Sequence edits to a minibinder against a Paludibaculum MliC family protein

The target was an MliC family protein from Paludibaculum.

Target sequence: MLLASTLASATDLVVTLPGSKLLSRKVVQYSCDASAVKIGLPAVPFDVEYINGSGNNLATVPILGGLLIFANVSSASGARYAAQQYIWWEAKGSATLYLDSPAQKDKSVCQPVTRK

Starting binder sequence: NDDDDDDDEVVEAGDVTLRFRRRPARALSSSSAAAVDAEGEGGYIDLEISFPPNSAAKAQAASLARTLLENGRGLSEANKAALRRFLARIDRLP

Backbone model:
């Protein structure tokens, strides 16, 4: 392995989160409605990875050709994840990506792809 | 043997790398406040965020840091201060 990893790769930020549970990583594949591309989701089924157990759960969602890291936030119902202007809201077996702004009405409803 | 102890969980999202390291509660015993704060949780996990010096990775790391600062659960004031310092520093990076 190259020695270049001995320097800047140390750590740029460390956050100590409450939690002692073994982390779990779960991948769910979603297929979304026709609005997906308009809001930045892929037109074909895609994977979302949930990383749970730190007390501040995370999800990775592909948006605009990149992978964006969402962090769990408070929600009255379901699981709500935020990354800048986006909200990924998981409830009742489906997930919705929308913008966190009343002026923006775009959203896409996504369903898990069921495997045999 | 490359990994010799507790498995760090590593998540890669683009050029940003997240590394989760579990910290036993005893390792935090130097802080009596940690015992009180951790009473419902039973320990701590260090989330290490690494990224190369490019604008996309910088923006994603900043986005995650800001979301945690504004919405994170159970963050100490020291963690919040570290997040604020990080965000202030990242605004100066090219």
């Amino acid at each position: 392995m190259l020695l270049a990893s001995t320097l800047a790769s140390a750590t740029d930020l460390v956050v100590t989160l409450p939690g002692s549970k073994l982390l779990s990583r779960k991948v769910v594949q979603y297929s979304c409605d026709a609005s997906a591309v308009k809001i930045g989701l892929p037109a074909v089924p895609f994977d979302v990875e949930y990383i749970n157990g730190s007390g501040n759960n995370l999800a990775t969602v592909p948006i605009l050709g990149g992978l964006l890291i969402f962090a769990n936030v408070s929600s009255a119902s379901g699981a709500r994840y935020a990354a800048q202007q986006y909200i990924w809201w998981e409830a009742k077996g489906s997930a919705t990506l929308y913008l966190d702004s009343p002026a923006q009405k775009d959203k896409s409803v996504c369903q898990p792809v069921t495997r045999k | 043997n490359d990994d010799d102890d507790d498995d760090d969980e590593v998540v890669e999202a683009g050029d940003v790398t997240l590394r989760f390291r579990r910290r036993p509660a005893r390792a935090l015993s130097s802080s009596s406040a940690a015992a009180v704060d951790a009473e419902g949780e039973g320990g701590y996990i260090d989330l290490e965020i690494s990224f190369p010096p490019n604008s996309a990775a910088k923006a994603q790391a900043a986005s995650l840091a800001r979301t945690l600062l504004e919405n994170g659960r159970g963050l100490s004031e020291a963690n919040k201060a570290a997040l604020r310092r990080f965000l202030a520093r990242i605004d100066r990076l090219p």

All structures and changes in binding described here were computed predictions, and none was checked by experiment.

Carrying F20L, the binder formed a predicted interaction with the target that matched that of the starting design. F20, on the binder's second strand, had rested against target L23, I51 and L58. Leucine kept target L23 and I51 but no longer reached L58, suggesting that a somewhat smaller hydrophobic side chain could cover enough of this patch. The starting sequence remained the working design.

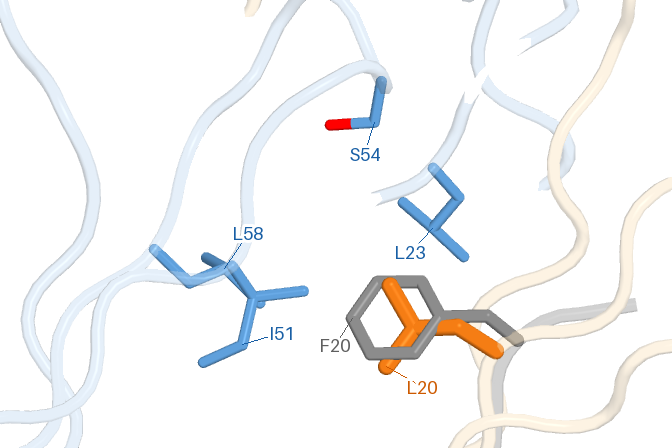
F20L beside target L23, I51, S54 and L58, with the old side chain in gray, the new one in orange and target residues in blue. Here and below, any dashes link polar atoms that lie close in one sampled model; the text goes by what most predictions agree on, which may be fewer bonds.

The A65E candidate looked, in prediction, like neither a better nor a worse binder than the working design. A65, in the binder's first helix, had only grazed target L13, whereas the longer glutamate lay against it. Binder I49 meanwhile lost its packing on that leucine, so gains and losses may have cancelled. The edit was not kept.

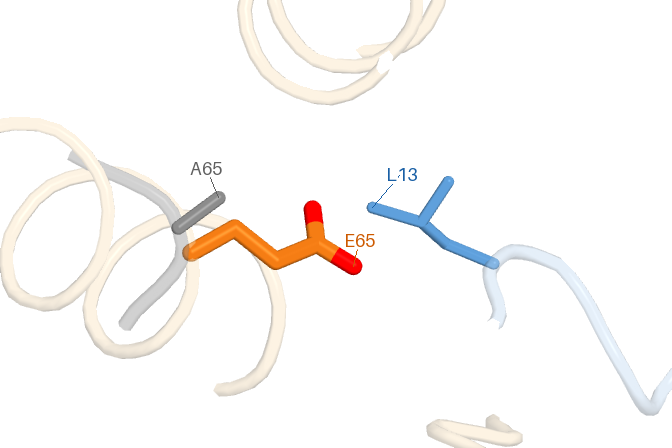
A65E beside target L13.

When G43T, I49T and Q60W were applied together, predicted binding went down sharply. Binder loop position 43 kept its backbone hydrogen bond to target G19. On the binder's third strand, threonine at 49 hydrogen-bonded to target L13 but lost isoleucine's packing there and the backbone bond to target D12. In the first helix, Q60 had hydrogen-bonded to the backbone of target L67 and I69; tryptophan gave up those bonds and lay against target L68 and Q84. Either loss could have contributed, but the edits were not separated, and all were discarded.

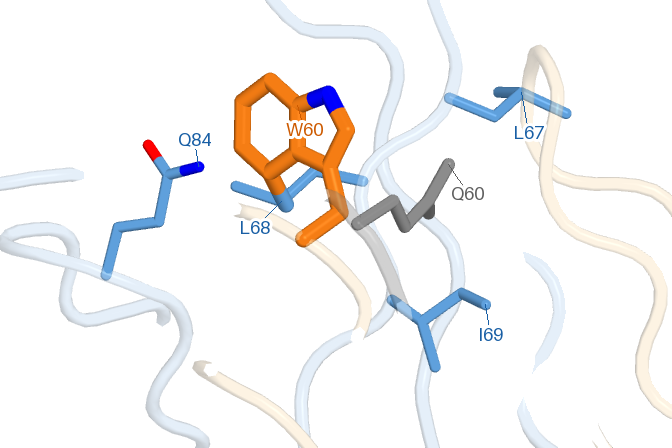
Q60W beside target L67, L68, I69 and Q84.

For Q60M, predicted affinity showed no departure from the working design. Methionine also lacked the glutamine's hydrogen bonds, but it settled against target L67 and I69. Those bonds therefore seemed dispensable when a flexible nonpolar chain covered this hydrophobic surface, and their loss alone probably did not explain the preceding candidate. Q60 was retained.

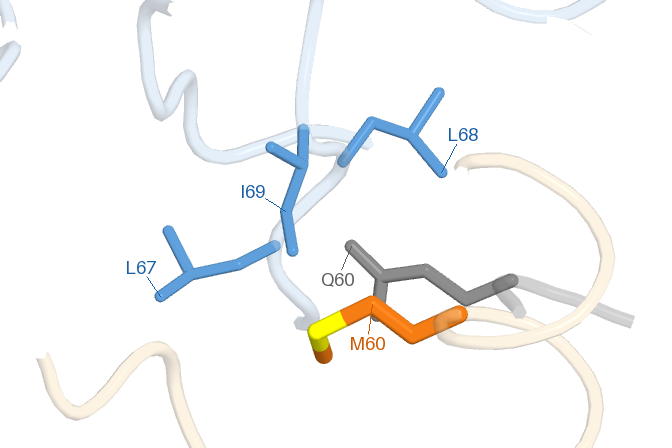
Q60M beside target L67, L68 and I69.

With L64E in place, binding was expected to decrease relative to the working design. L64, in the binder's first helix, had made nonpolar contact with target I69. Glutamate still touched that residue and hydrogen-bonded to its backbone, but the binder shifted on the target, and binder Y44, I45 and E48 lost their packing against target P18, G19 and T11, respectively. The cost of placing a charge on a hydrophobic surface probably outweighed the new bond, and the edit was dropped.

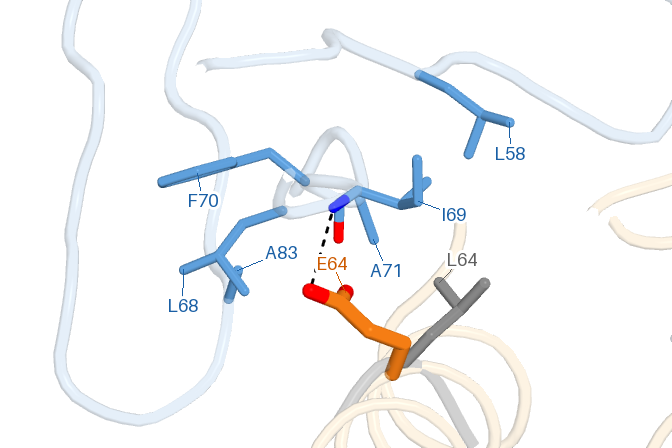
L64E among target L58, L68, I69, F70, A71 and A83.

Carrying E41K, the binder was modelled to hold the target about as strongly as the working design did. Neither side chain at this loop position made a lasting target contact, which may explain why reversing the charge mattered little. Binder I49 and F51 lost contacts with target D12 without evident cost. The edit was not adopted.

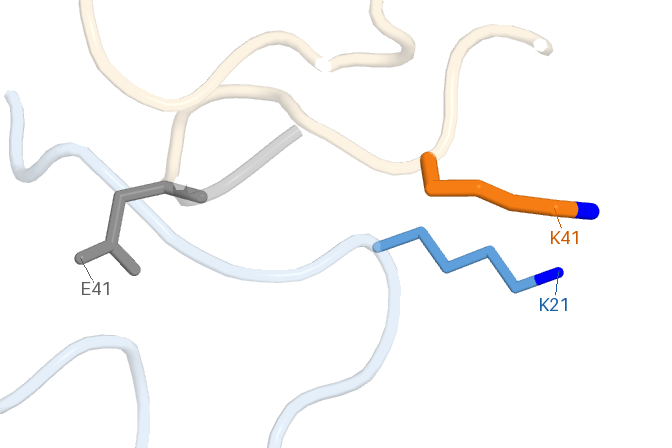
E41K near target K21, with the old binder superimposed on the new pose.

The candidate combining E41M, Y44W and S50Y looked like neither a stronger nor a weaker predicted binder than the working design. Tryptophan at binder loop position 44 kept the tyrosine's contacts with target T16 and P18 and added target L17. M41 only brushed target G19, S20 and K21, and Y50, like the serine before it on the third strand, stayed at the fringe of target T11 and D12. The added bulk apparently found little to grip, and none of the edits was kept.

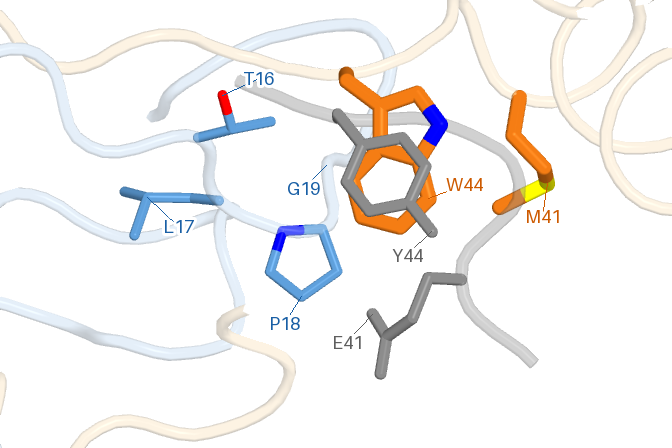
Y44W and E41M beside target T16, L17, P18 and G19.

When E9V, N54S and A59R were applied, predicted binding went up. E9, on the binder's first strand, had touched target L23 and formed a salt bridge with target R25. Valine gave up the salt bridge and packed against both residues. Binder loop position 54 stayed clear of the target, while R59 in the first helix came into glancing contact with target Q84. Valine favors strands and can lie along the aliphatic part of an arginine, which offered a plausible explanation, although no candidate isolated its effect. All three edits entered the working design.

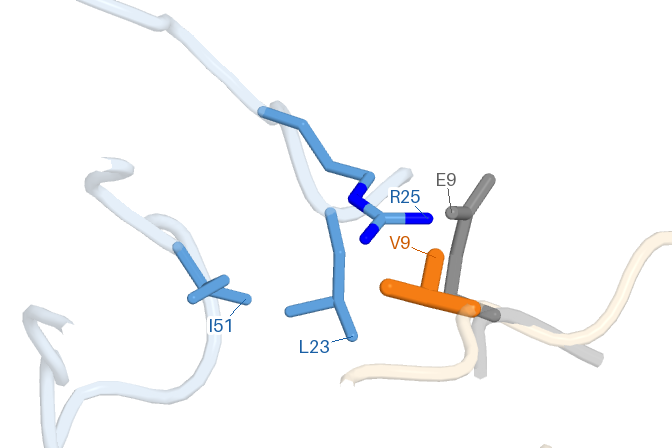
E9V beside target L23, R25 and I51.

For L18T, E41Q and G72S together, predicted affinity showed a large decline from the working design. L18, on the binder's second strand, had packed against target I69. The smaller, more polar threonine scarcely reached target L58 and I69, and binder Q60 also lost its packing on the latter. The loop edits at 41 and 72 involved marginal contacts at most. Uncovering target I69 seemed the likeliest cause, though replacing a loop glycine could also have strained the backbone. The edits were discarded.

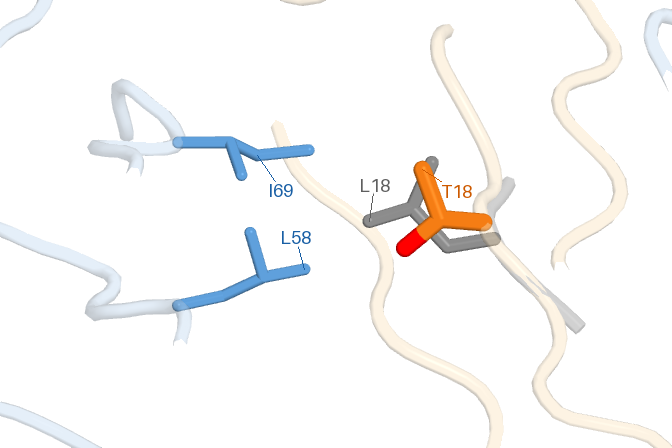
L18T beside target L58 and I69.

Once F51L was introduced, binding was expected to fall relative to the working design. F51, on the binder's third strand, had lain against target D12 and hydrogen-bonded to it through its own backbone. Leucine made no persistent contact, suggesting that the broad aromatic ring helped hold this end of the strand on the target. F51 was retained.

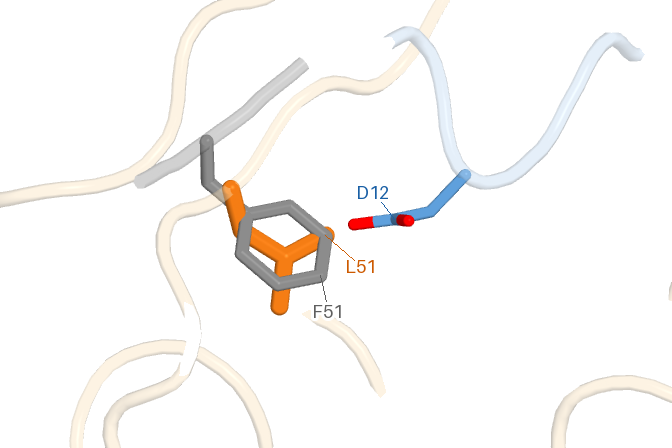
F51L beside target D12.

Carrying P52R, the binder formed a stronger predicted interaction than the working design. Neither residue at this third-strand position steadily touched the target. Neighboring P53 gained contact with target T11, while binder G43, I49 and N79 lost contacts with target G19, L13 and T16, respectively. Removing a proline may have relaxed the strand, but the contacts themselves did not explain the gain. P52R was carried forward.

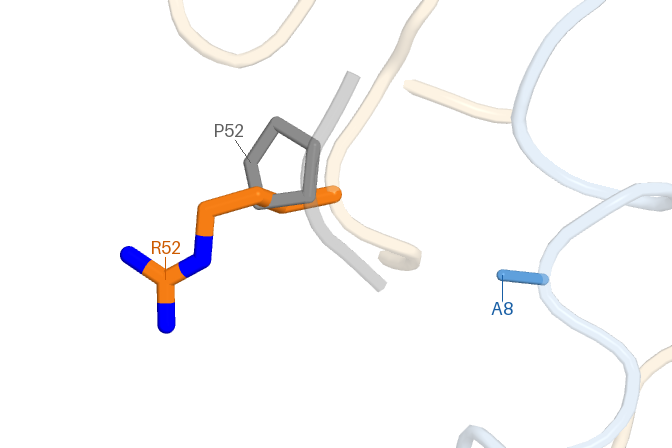
P52R near target A8.

The L47I candidate looked, by prediction, like a worse binder than the working design. Both side chains, on the binder's third strand, packed against target L17, and isoleucine added a backbone hydrogen bond to target V15. Elsewhere, binder L75 gained contact with target L17 and binder P53 parted from target T11. These changes gave no clear reason for the decline, although branching nearer the backbone may have altered how the strand sat. Leucine was kept.

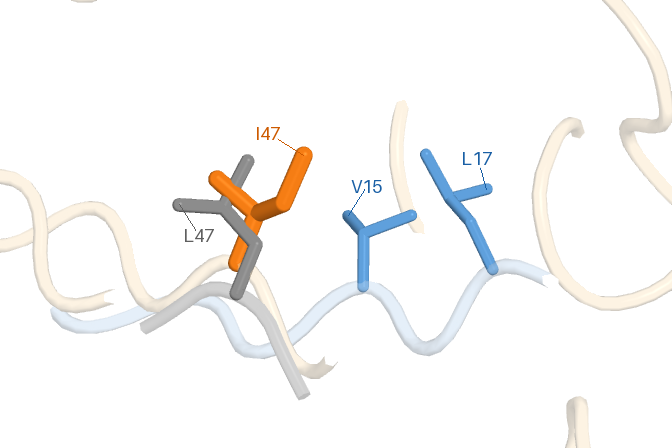
L47I beside target V15 and L17.

When D7E was applied, computed binding rose above that of the working design. The edit lengthened a side chain in the binder's acidic N-terminal loop without changing its charge. Neither residue had a stable target contact, so the contacts left the improvement unexplained. D7E joined the working design.

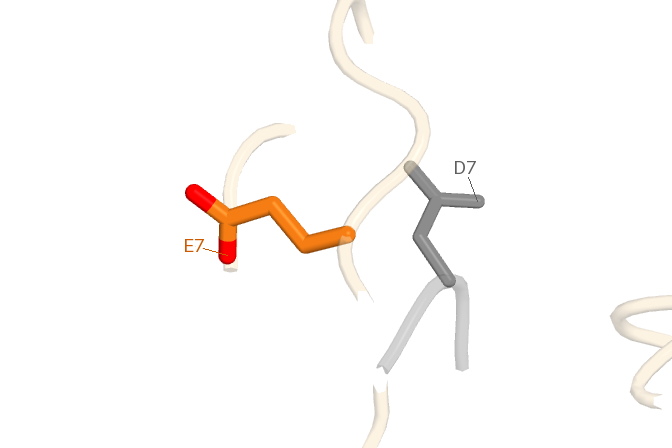
D7E, with no target residue close enough to be drawn.

For F20V, predicted affinity fell far below that of the working design. Binder F20 now rested on target L22 and I51, whereas valine reached only target L23. Binder V9 and V11 also lost their packing on target L22 and I51, respectively, and binder Y44 lost its backbone bond to target L22. Given that leucine had been tolerated in the starting design, this position seemed to need reach as well as hydrophobicity. The edit was rejected.

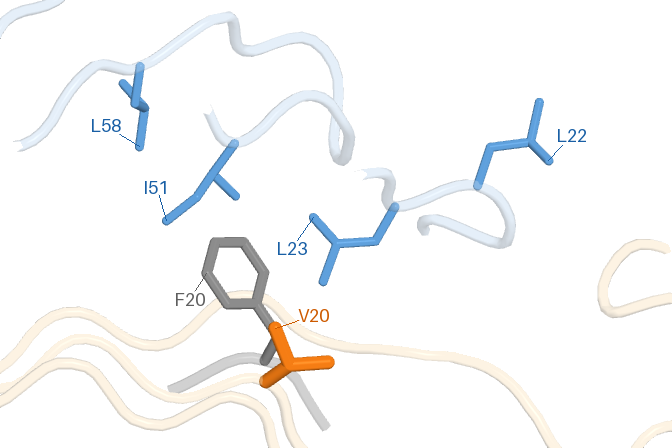
F20V beside target L22, L23, I51 and L58.

With I49M, G72N and L93I in place, binding was expected to decrease greatly relative to the working design. Binder I49 had by then been packing against target V15 and pairing with its backbone; methionine did neither and only skimmed target L13. Loop position 72 lost its faint contact with target G55 and N56, and position 93, near the binder's C terminus, lost its packing on target L13. Binder Y44 again lost its bond to target L22. Disturbed strand pairing was a plausible cause, but no single edit could be blamed, and none was kept.

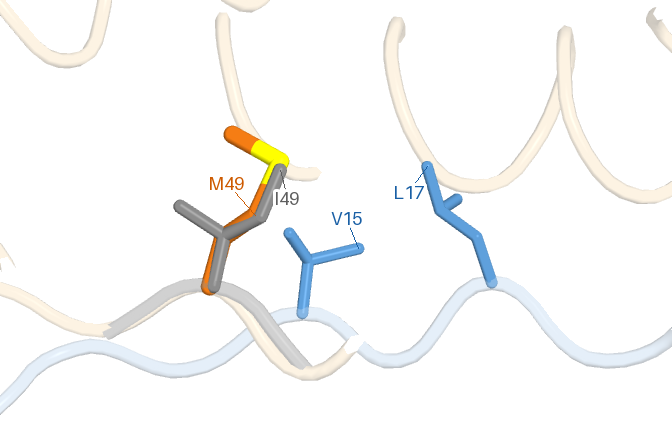
I49M beside target V15 and L17.

Carrying A62S, the binder formed a modelled interaction on a par with that of the working design. This first-helix position had no regular target contact as either alanine or serine, which probably made the added hydroxyl easy to accommodate. The backbone bond between binder Y44 and target L22 disappeared here too, suggesting that it was not essential by itself. A62 was retained.

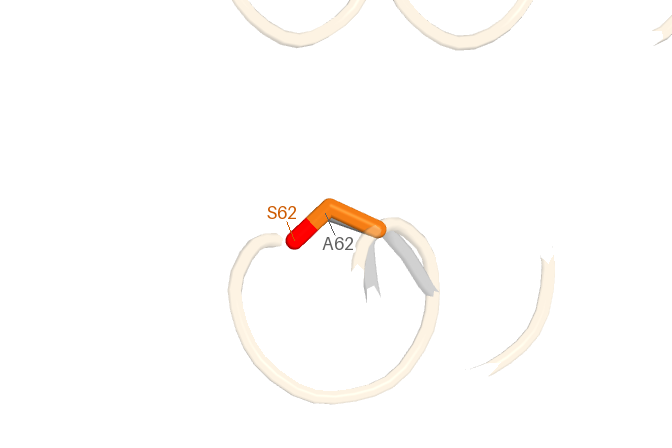
A62S, with no target residue near enough to be drawn.

The L68F candidate looked like a weaker predicted binder than the working design. L68, in the binder's first helix, had touched target N56, and phenylalanine extended this to target L17, L58 and A71. However, binder V9 and F20 lost their packing on target L22, and binder V11 lost its own on target I51. The larger ring may have gained local contact at the expense of the strands' fit. The edit was dropped.

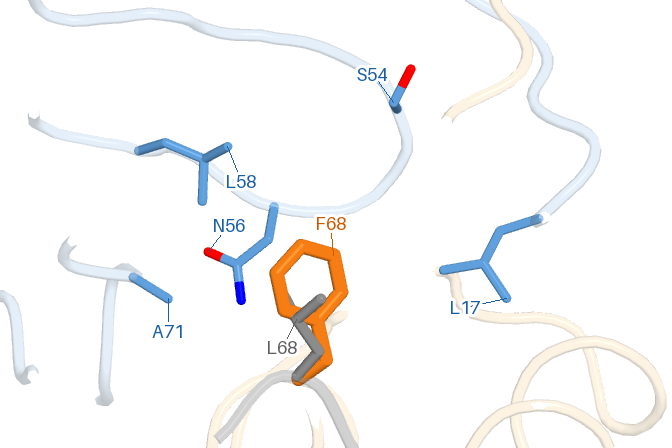
L68F among target L17, S54, N56, L58 and A71.

When G40D was applied, predicted binding stayed level with the working design. Neither glycine nor aspartate at this binder loop position engaged the target, consistent with the earlier tolerance of a charge reversal at neighboring position 41. The edit was not carried forward.

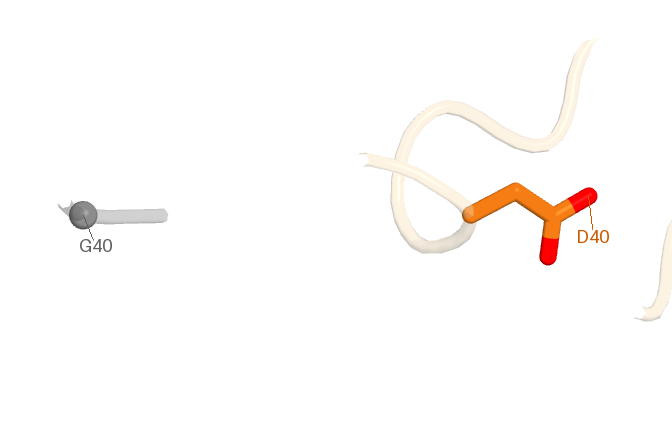
G40D, with the old binder superimposed on the new pose and no target residue close enough to be drawn.

The best design overall carried D7E, E9V, P52R, N54S and A59R. It was predicted to bind far better than the starting design, and its interface was modelled with confidence.

Final binder sequence: NDDDDDEDVVVEAGDVTLRFRRRPARALSSSSAAAVDAEGEGGYIDLEISFRPSSAAKRQAASLARTLLENGRGLSEANKAALRRFLARIDRLP

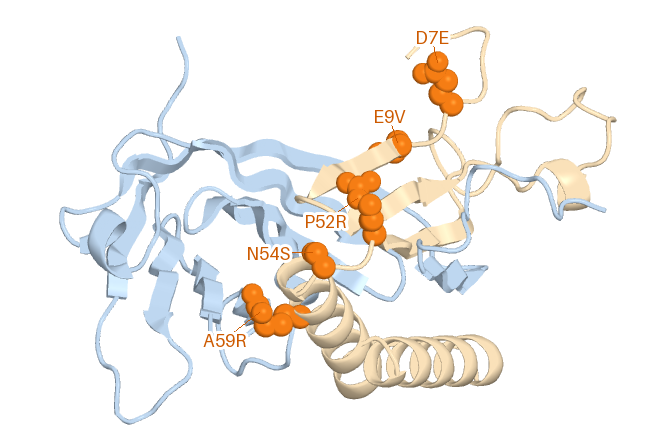
The final complex, with the target in pale blue, the binder in pale orange and side chains that differ from the start as orange spheres.

The predictions favored a binder that paired a strand with the target's backbone and surrounded it with nonpolar packing. In the final design, binder F51, I49 and L47 hydrogen-bonded to target L13, V15 and L17, respectively, a register shifted by about two residues from the start. Phenylalanine was preferred to leucine at 51 and leucine to isoleucine at 47, while both candidates that replaced I49, each alongside other edits, fared much worse. Binder L83, F86 and L93 covered the same target segment, although they were not tested individually. Beside it, the predictions favored a large hydrophobic residue at binder position 20 against target L22 and I51, and leucine at 64 and probably 18 against target I69. Binder position 60 accepted glutamine or methionine.

The predictions also favored arginine over proline at binder position 52 and glutamate over aspartate at 7, neither through steady direct contact, and valine at 9 in company with S54 and R59. They were indifferent to the charge changes tried singly at 40 and 41. They argued against a negative charge at 64, a side chain as short as valine at 20, a bulky ring at 68, and combinations of edits that uncovered target I69 or loosened the paired strand.